Q: What chemical problem does this site on a cystatin domain-containing protein from Salvia pose for a binder?

A: It combines an exposed strand, whose backbone needs hydrogen-bond partners and whose valines need cover, with an acidic stretch and a patch of mixed polar and hydrophobic residues. All structures and binding effects discussed here are computed, not measured, however plausible they seem.

Q: The target sequence is: MTDPSPTLTPAKRVECEVVTHSDEPPKRLHQSLSEDVGSDSDTDALFESGVTGVVEAEEDSDGPVPVPDDLKNSEDYKKYLQLITESEGYDCGSFDFPYFDYIIAPATQTLIDRNSVYVSPALDDYNKLHNRKLVFDSIEKMNLQFAPSCYNKYFVTFKVKDMDDGAALKTFQCSFMTFINGPSFEQFREKPTQT

The starting minibinder, our first template, is: SNKKYKVDLEFEDEDGERYLLDETVKPRRNRSEIFKGERIDGSPAEIDVEILRSLDPESDEFSLTLGPNLTVIIDEDLNIRAKR

Here is the predicted structure of the unmutated complex.
């Protein structure tokens, strides 16, 4: 597979590294989040968190979640597959599917708000690379794909103003995976013109 | 192997409202979930949580985004730290 992206097919698996760790030694959650001091908070960093808690790890016996057989044969699922394939994940329709691995579904507004911040810095990079003067305008829509043990990927359709074209609105697309340390972009492009 | 984590957190949002979250999370499944938490007074609350992993596939570190400016990171030793 020359294209590493499973973005176009929810049934397509991407082999991701599975990391195993079985050690659950002492929990030191309090130092990471402040407030585990027996007396009150004497350190500024601990006060800023406002978070306390406990985390316990255990083995997960749950397996893959395939597309249900009755859904797999439905007309709605066939339409869904065509939409995500033709749009490369940027259109997923408005289907009421149960969860299955690699499903592409609309992101919640909370996730849109959280993840929209990655678009403008990437647009700045695009402008430099392509000698363009595009100004971010607005998010049109955002889809999210869950890929167990692999990635959490967003497909964003957004508007920009093209300052080299009289501030005309143009439609752009970008996709990225999110991690603790930030996004990893796979695609950034002007939306292809279609008939 | 895949792990799941019983997460029992008390946290404060930007407005000073405190919440309890007692849920099992599966970072290797990377699901965004609306969890049924509660406020300190016991009234129900919905908490939209984003679960993220380290880019390093050998790391078991994961994070929970609990609000617009609150991310909790759980490291490999299960230590909890917050980022605002």
């Amino acid at each position: 597979m020359t294209d590493p992206s499973p973005t176009l097919t929810p049934a397509k698996r991407v082999e991701c590294e599975v990391v195993t760790h079985s050690d659950e030694p002492p929990k030191r959650l309090h130092q990471s989040l402040s407030e585990d001091v027996g007396s009150d908070s004497d350190t500024d960093a601990l006060f800023e968190s406002g978070v306390t808690g406990v985390v316990e790890a255990e083995e997960d016996s749950d397996g893959p979640v395939p597309v249900p057989d009755d859904l797999k044969n439905s007309e709605d699922y066939k339409k869904y597959l065509q939409l995500i394939t033709e749009s490369e994940g940027y259109d997923c329709g408005s289907f009421d599917f149960p969860y299955f691995d690699y499903i592409i579904a609309p992101a919640t507004q909370t996730l849109i708000d959280r993840n929209s911040v990655y678009v403008s810095p990437a647009l700045d990079d695009y402008n430099k690379l392509h000698n363009r003067k595009l100004v971010f305008d607005s998010i049109e829509k955002m889809n999210l794909q869950f890929a167990p043990s692999c990635y959490n990927k967003y497909f964003v359709t957004f508007k920009v103003k093209d300052m080299d074209d009289g501030a005309a609105l143009k439609t752009f697309q970008c996709s990225f995976m999110t991690f603790i340390n930030g996004p990893s972009f796979e695609q950034f492009r002007e939306k292809p013109t279609q008939t | 192997s895949n792990k799941k984590y019983k997460v029992d957190l008390e946290f404060e949002d930007e407005d000073g409202e405190r919440y309890l979250l007692d849920e099992t999370v599966k970072p290797r499944r990377n699901r965004s979930e609306i969890f049924k938490g509660e406020r300190i007074d016991g009234s129900p609350a919905e908490i939209d949580v984003e679960i993220l992993r380290s880019l390093d596939p050998e790391s078991d570190e994961f994070s929970l985004t609990l609000g617009p400016n609150l991310t909790v990171i759980i490291d490999e030793d299960l230590n909890i730290r917050a980022k605002r």

How do they meet?

A: The binder's first strand pairs with the target backbone from Gly50 to Glu58. Its fourth strand lies across a second area, from target Thr108 to Ile180.

Q: What does changing binder leucine 70 to phenylalanine do?

A: Predicted binding is unchanged, so the template stays. Either side chain on the sixth strand rests against target Val51. Binder Ile80 gains contact with that valine while Ala82 loses it, suggesting that the packing is merely redistributed.

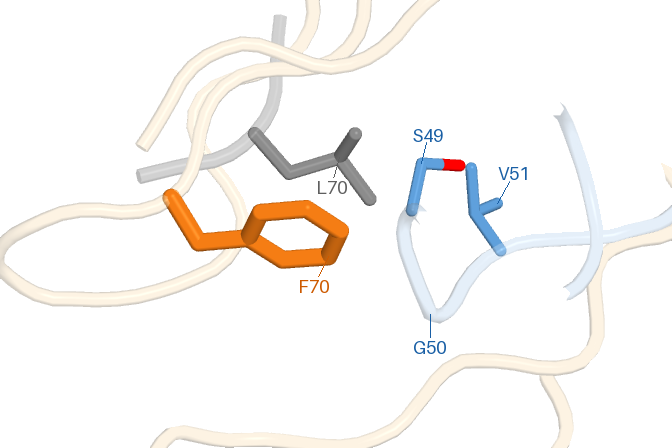
Leucine 70 to phenylalanine, with the old side chain gray, the new one orange, and target Ser49, Gly50 and Val51 blue. These views use one predicted model apiece and draw its polar contacts as dashes; some don't hold up in repeat predictions, and the text doesn't count them.

Q: And aspartate 8 to serine with aspartate 48 to glutamate?

A: This variant scores above the template and replaces it. Position 8, on the first strand, keeps its backbone hydrogen bond to target Val54. On the fourth strand, Asp48 hydrogen-bonds to target Thr108, whereas the longer Glu48 bonds to Thr110 as well. That reach may help, but this pair alone cannot assign the credit.

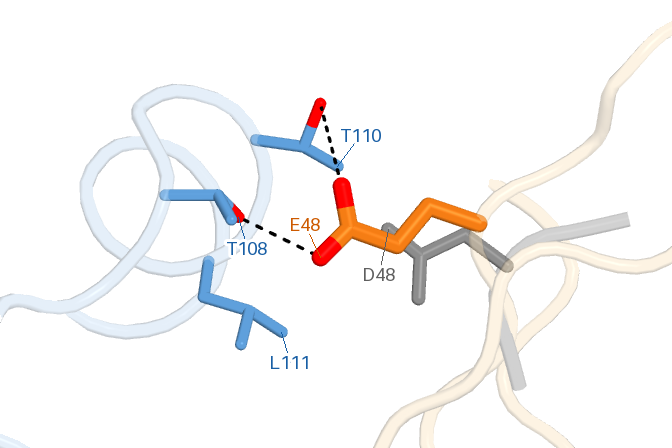
Aspartate 48 to glutamate, beside target Thr108, Thr110 and Leu111.

Q: How about arginine 53 to histidine with isoleucine 73 to histidine?

A: Predicted binding is reduced, and neither is kept. His53 preserves the fourth strand's backbone bond to target Ile180 and adds packing against Phe179. On the sixth strand, His73 presses on target Ile180, which Ile73 only grazes. These added contacts do not explain the decline.

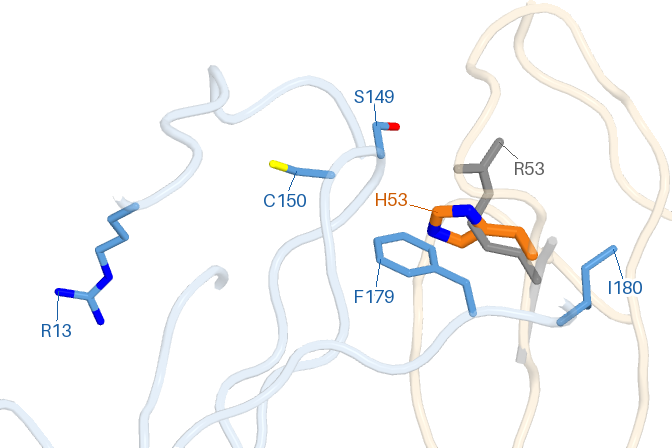
Arginine 53 to histidine, with target Ser149, Cys150, Phe179 and Ile180.

Q: What happens with leucine 78 to glutamine?

A: The mutation is predicted to be neutral, and leucine stays. On the seventh strand, glutamine still meets target Val55 and Ala57, though no longer Glu56. Its methylene groups may stand in for part of the leucine.

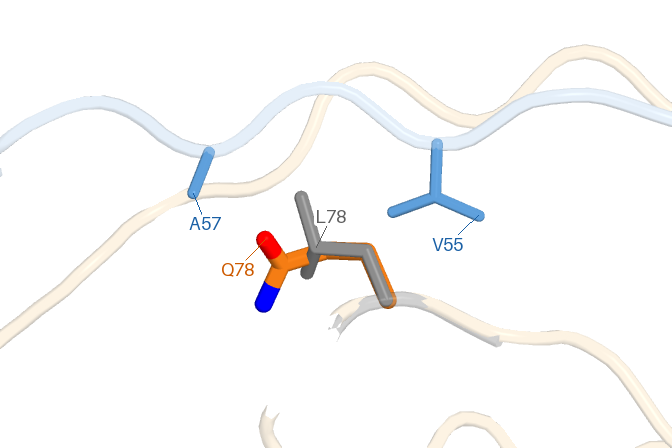
Leucine 78 to glutamine near target Val55 and Ala57, with the old binder superimposed on the new pose.

Q: And leucine 55 to isoleucine?

A: It scores level with the template and is not adopted. Both isomers lie against target Phe179 from a binder loop, so branching seems unimportant here. Elsewhere, binder Lys4 loses a salt bridge to target Glu58 without evident cost.

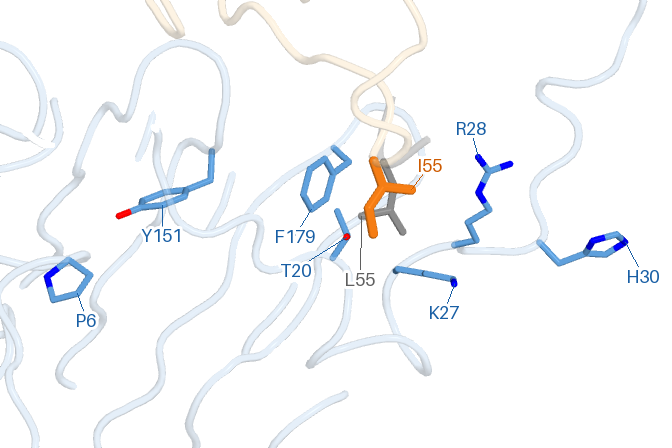
Leucine 55 to isoleucine, with target residues including Thr20, Tyr151 and Phe179.

Q: What about arginine 28 to proline?

A: The predicted effect is negative, so arginine remains. In this loop, Arg28 forms a backbone hydrogen bond with target Ser149, while proline only rests against it. Proline lacks an amide hydrogen and restricts the backbone, either of which could be responsible. Binder Leu52 also loses contact with target Ile180, although binder Arg53 gains one with Cys150.

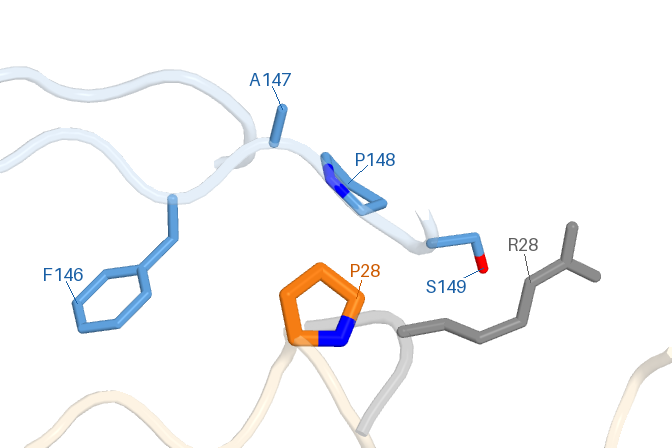
Arginine 28 to proline beside target Phe146 through Ser149, with the old binder overlaid on the new pose.

Q: How does aspartate 77 to arginine fare?

A: Predicted binding is unchanged, as is the template. Neither loop residue makes lasting contact with the target, which probably explains why reversing the charge is tolerated.

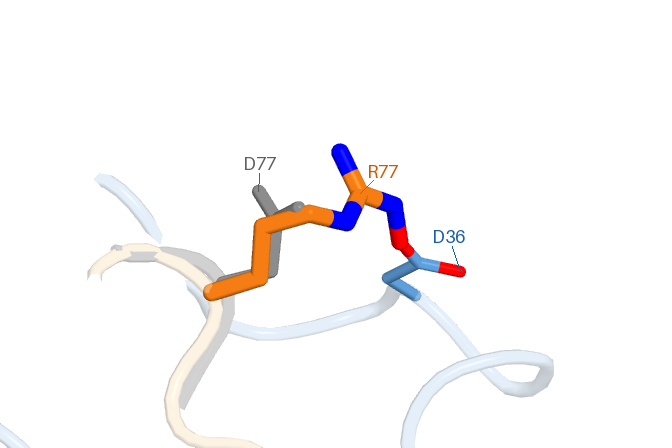
Aspartate 77 to arginine, shown with target Asp36.

Q: And glutamate 48 to lysine?

A: This variant scores far below the template and is discarded. Glu48 hydrogen-bonds to target Thr108 and Thr110, but the lysine variant has no reliably predicted binding arrangement. Lysine cannot accept hydrogen bonds from those hydroxyls and would bring positive charge near target Arg114, both plausible causes.

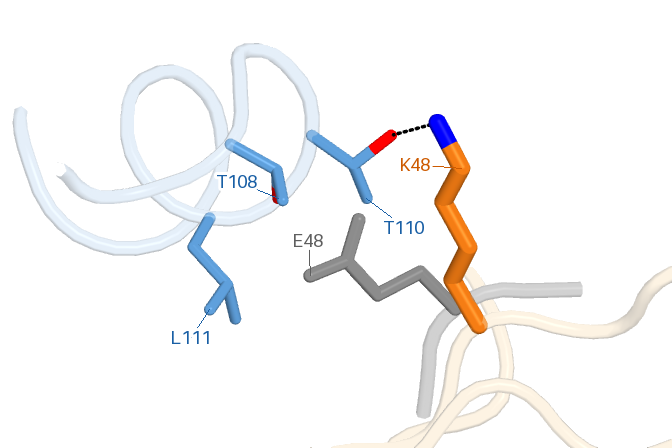
Glutamate 48 to lysine, with target Thr108, Thr110 and Leu111.

Q: What comes of glutamate 12 to alanine with leucine 52 to phenylalanine?

A: The pair is predicted to be strongly deleterious and is dropped. In the template, Glu12 on the first strand bonds through its backbone to target Gly50, and Leu52 on the fourth nestles against target Thr178, Phe179 and Ile180. The variant cannot be placed with confidence. Alanine could keep a backbone bond, so crowding by the ring is a reasonable guess, but neither mutation is examined alone.

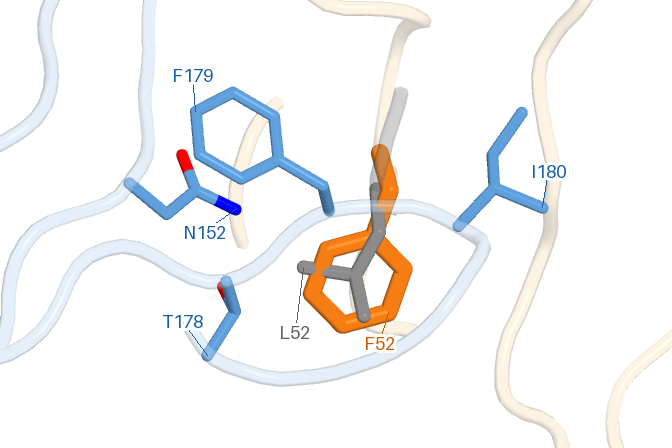
Leucine 52 to phenylalanine, among target Asn152, Thr178, Phe179 and Ile180.

Q: What about arginine 18 to alanine?

A: The predicted effect is neutral, and the template stands. Arg18, on the second strand, only brushes target Gly50, and alanine makes no persistent contact, so there seems little to lose.

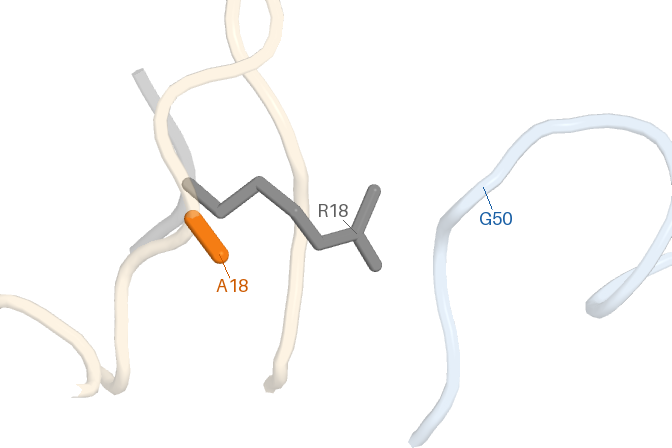
Arginine 18 to alanine, near target Gly50.

Q: And lysine 6 to tyrosine with isoleucine 74 to alanine?

A: Predicted binding is greatly reduced, so both are rejected. Lys6, on the first strand, pairs with the backbone of target Glu56 and lies against Glu58, while Ile74, on the sixth, covers target Val55. No dependable complex emerges for the variant. Losing positive charge beside the glutamates, losing hydrophobic bulk over the valine, or both could account for this.

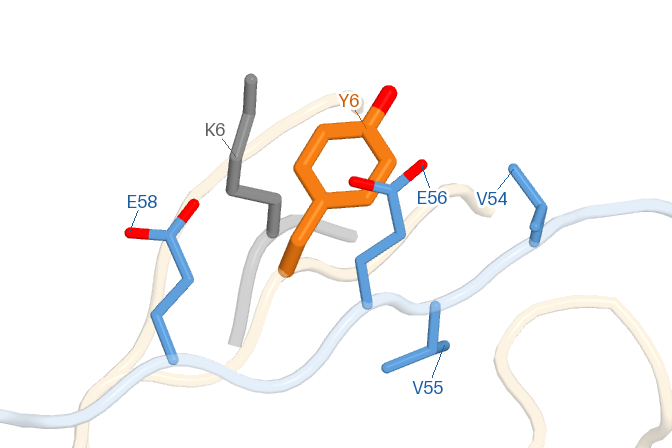
Lysine 6 to tyrosine near target Val54, Val55, Glu56 and Glu58, with the variant overlaid on the earlier design's pose.

Q: What does arginine 53 to lysine do?

A: It scores about the same, and arginine stays. The backbone bond to target Ile180 persists, and lysine adds packing and a hydrogen bond to target Ser149. Binder Lys26 meanwhile loses its salt bridge to target Asp60, perhaps offsetting that gain.

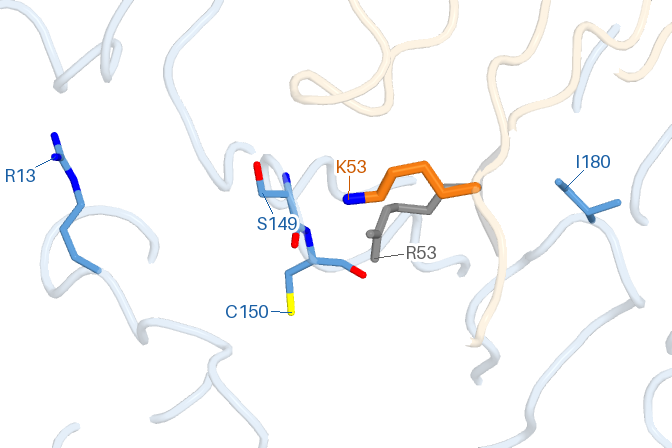
Arginine 53 to lysine, with target Arg13, Ser149, Cys150 and Ile180.

Q: How about asparagine 2 to threonine with glutamate 10 to lysine?

A: Together they are predicted to be neutral and are not carried forward. Position 2, in the opening loop, and position 10, on the first strand, keep their backbone bonds to target Asp60 and Thr52, which may explain the tolerance. Thr2 gives up packing on Asp60, while Lys10 gains it on target Phe47 and Thr52. Binder Leu70 and Arg84 lose their contacts with target Val51 and Ser49, respectively.

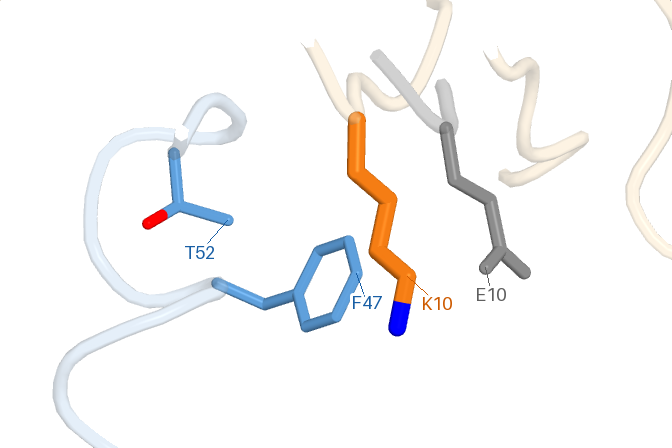
Glutamate 10 to lysine, beside target Phe47 and Thr52.

Q: And lysine 83 to valine?

A: Predicted binding is unchanged, and lysine remains. Neither residue at this seventh-strand position engages the target consistently in this comparison.

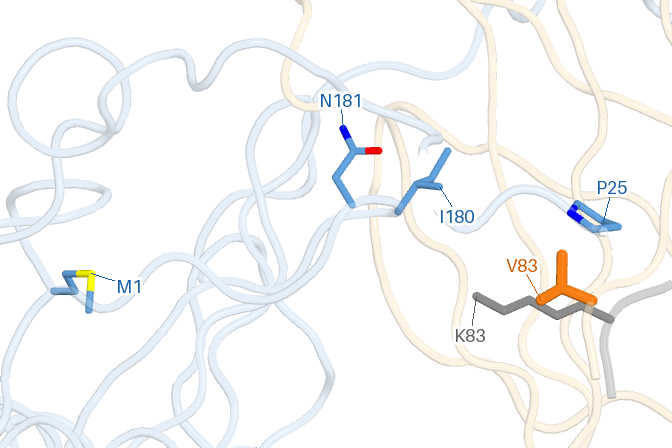
Lysine 83 to valine, with target Met1, Pro25, Ile180 and Asn181.

Q: What about serine 63 to glycine?

A: Predicted binding is improved, and this variant becomes the template. Ser63, on the fifth strand, sits against target Ile180, which glycine hardly reaches. Elsewhere, binder Glu50 gains a hydrogen bond to target Asn152 and packing on Tyr154, and binder Asn2 bonds to the backbone of target Asp62, while binder Thr65 stops packing against target Arg114. Removing the side chain may let the sheet settle into a better fit.

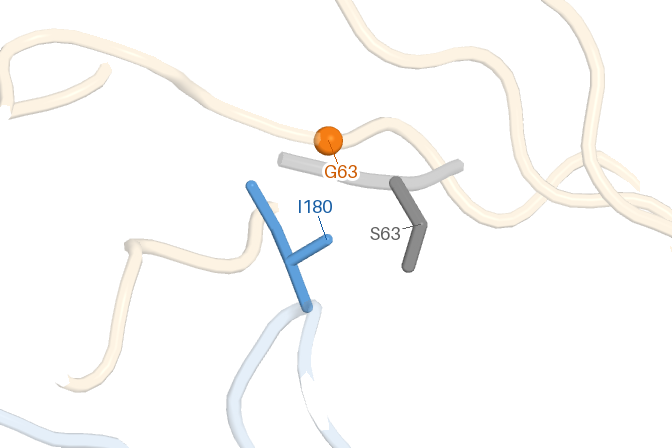
Serine 63 to glycine, next to target Ile180.

Q: How does leucine 55 to glutamate compare?

A: It scores level with the new template and is not kept. Glutamate still leans on target Phe179, although Leu55's backbone bond to target Asn181 is gone. Binder Arg29 gains a salt bridge to target Asp101, and binder Lys6 loses packing on target Glu58, so the changes may balance.

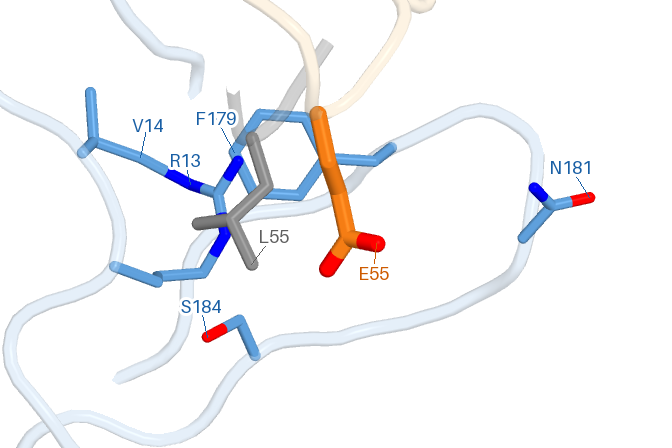
Leucine 55 to glutamate, with target residues including Arg13, Phe179 and Asn181.

Q: And valine 7 to isoleucine with threonine 24 to isoleucine?

A: The predicted effect is neutral, leaving the template as it is. Either residue at first-strand position 7 touches target Val55, and second-strand position 24 stays out of steady contact. Binder Asn30 gains a hydrogen bond to target Ser149, possibly compensating as binder Glu48 loses its bond to Thr110.

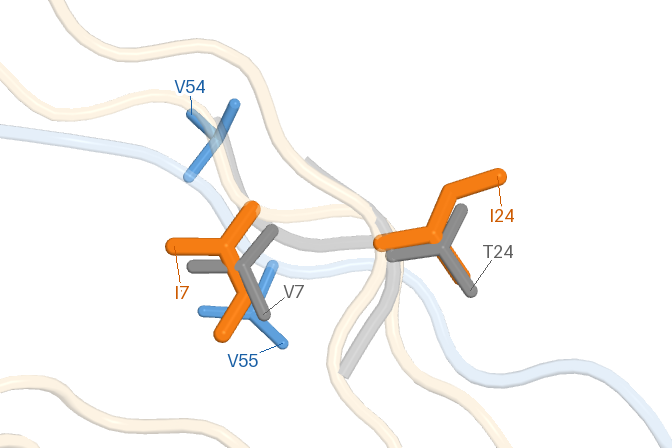
Valine 7 to isoleucine and threonine 24 to isoleucine, with target Val54 and Val55.

Q: What about glutamate 48 to aspartate with leucine 55 to glutamate?

A: The variant scores below the template and is set aside. Asp48 keeps the hydrogen bond to target Thr108 but not the one to Thr110, and packing on Thr108 also goes. Glu55 again touches target Phe179 without bonding to Asn181. Since Glu55 alone is neutral, the shorter side chain at 48 is the likely cause.

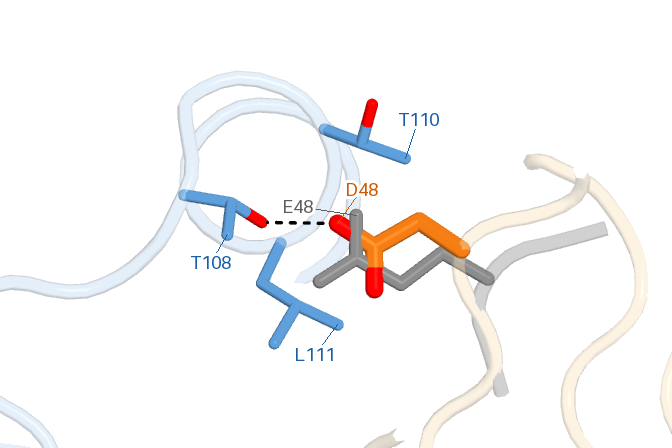
Glutamate 48 to aspartate, beside target Thr108, Thr110 and Leu111.

Q: Which design comes out best overall?

A: The one carrying aspartate 8 to serine, aspartate 48 to glutamate and serine 63 to glycine. It scores far above the start, and its interface is predicted with confidence.

Its sequence is: SNKKYKVSLEFEDEDGERYLLDETVKPRRNRSEIFKGERIDGSPAEIEVEILRSLDPESDEFGLTLGPNLTVIIDEDLNIRAKR

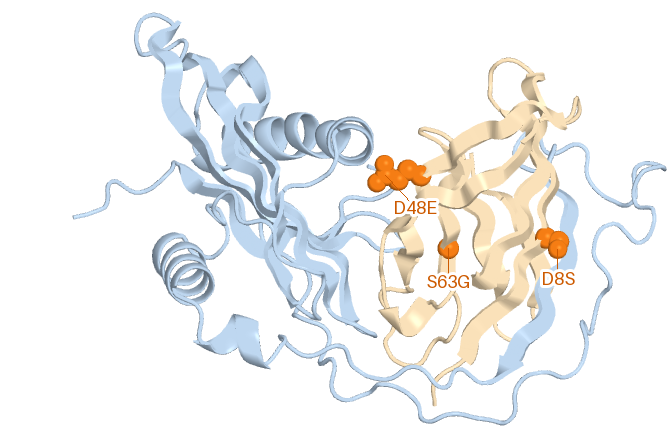
The whole final complex, with the target pale blue, the binder pale orange, and side chains that differ from the start as orange spheres.

Q: So what does this target want from a binder?

A: The predictions favor a first strand paired with target Gly50 to Glu58, backed by hydrophobic side chains: binder Phe11, Leu70 and Val72 over target Val51, and binder Val7, Ile74 and Ile80 over target Val55. Binder Lys4, Lys6 and Lys26 face the acidic stretch.

In the second area, they favor glutamate at binder position 48, long enough to reach target Thr108 and Thr110, and glycine over serine at binder position 63. The best design also keeps Glu50 hydrogen-bonded to target Asn152, Tyr154 and Thr178, and Leu52 against target Phe179 and Ile180. Binder positions 55, 70 and 78 tolerate the substitutions tried.

The predictions argue against aspartate and especially lysine at 48, proline at 28, and paired histidines at 53 and 73. They also strongly disfavor Ala12 with Phe52, and Tyr6 with Ala74, though the responsible member of each pair remains unknown.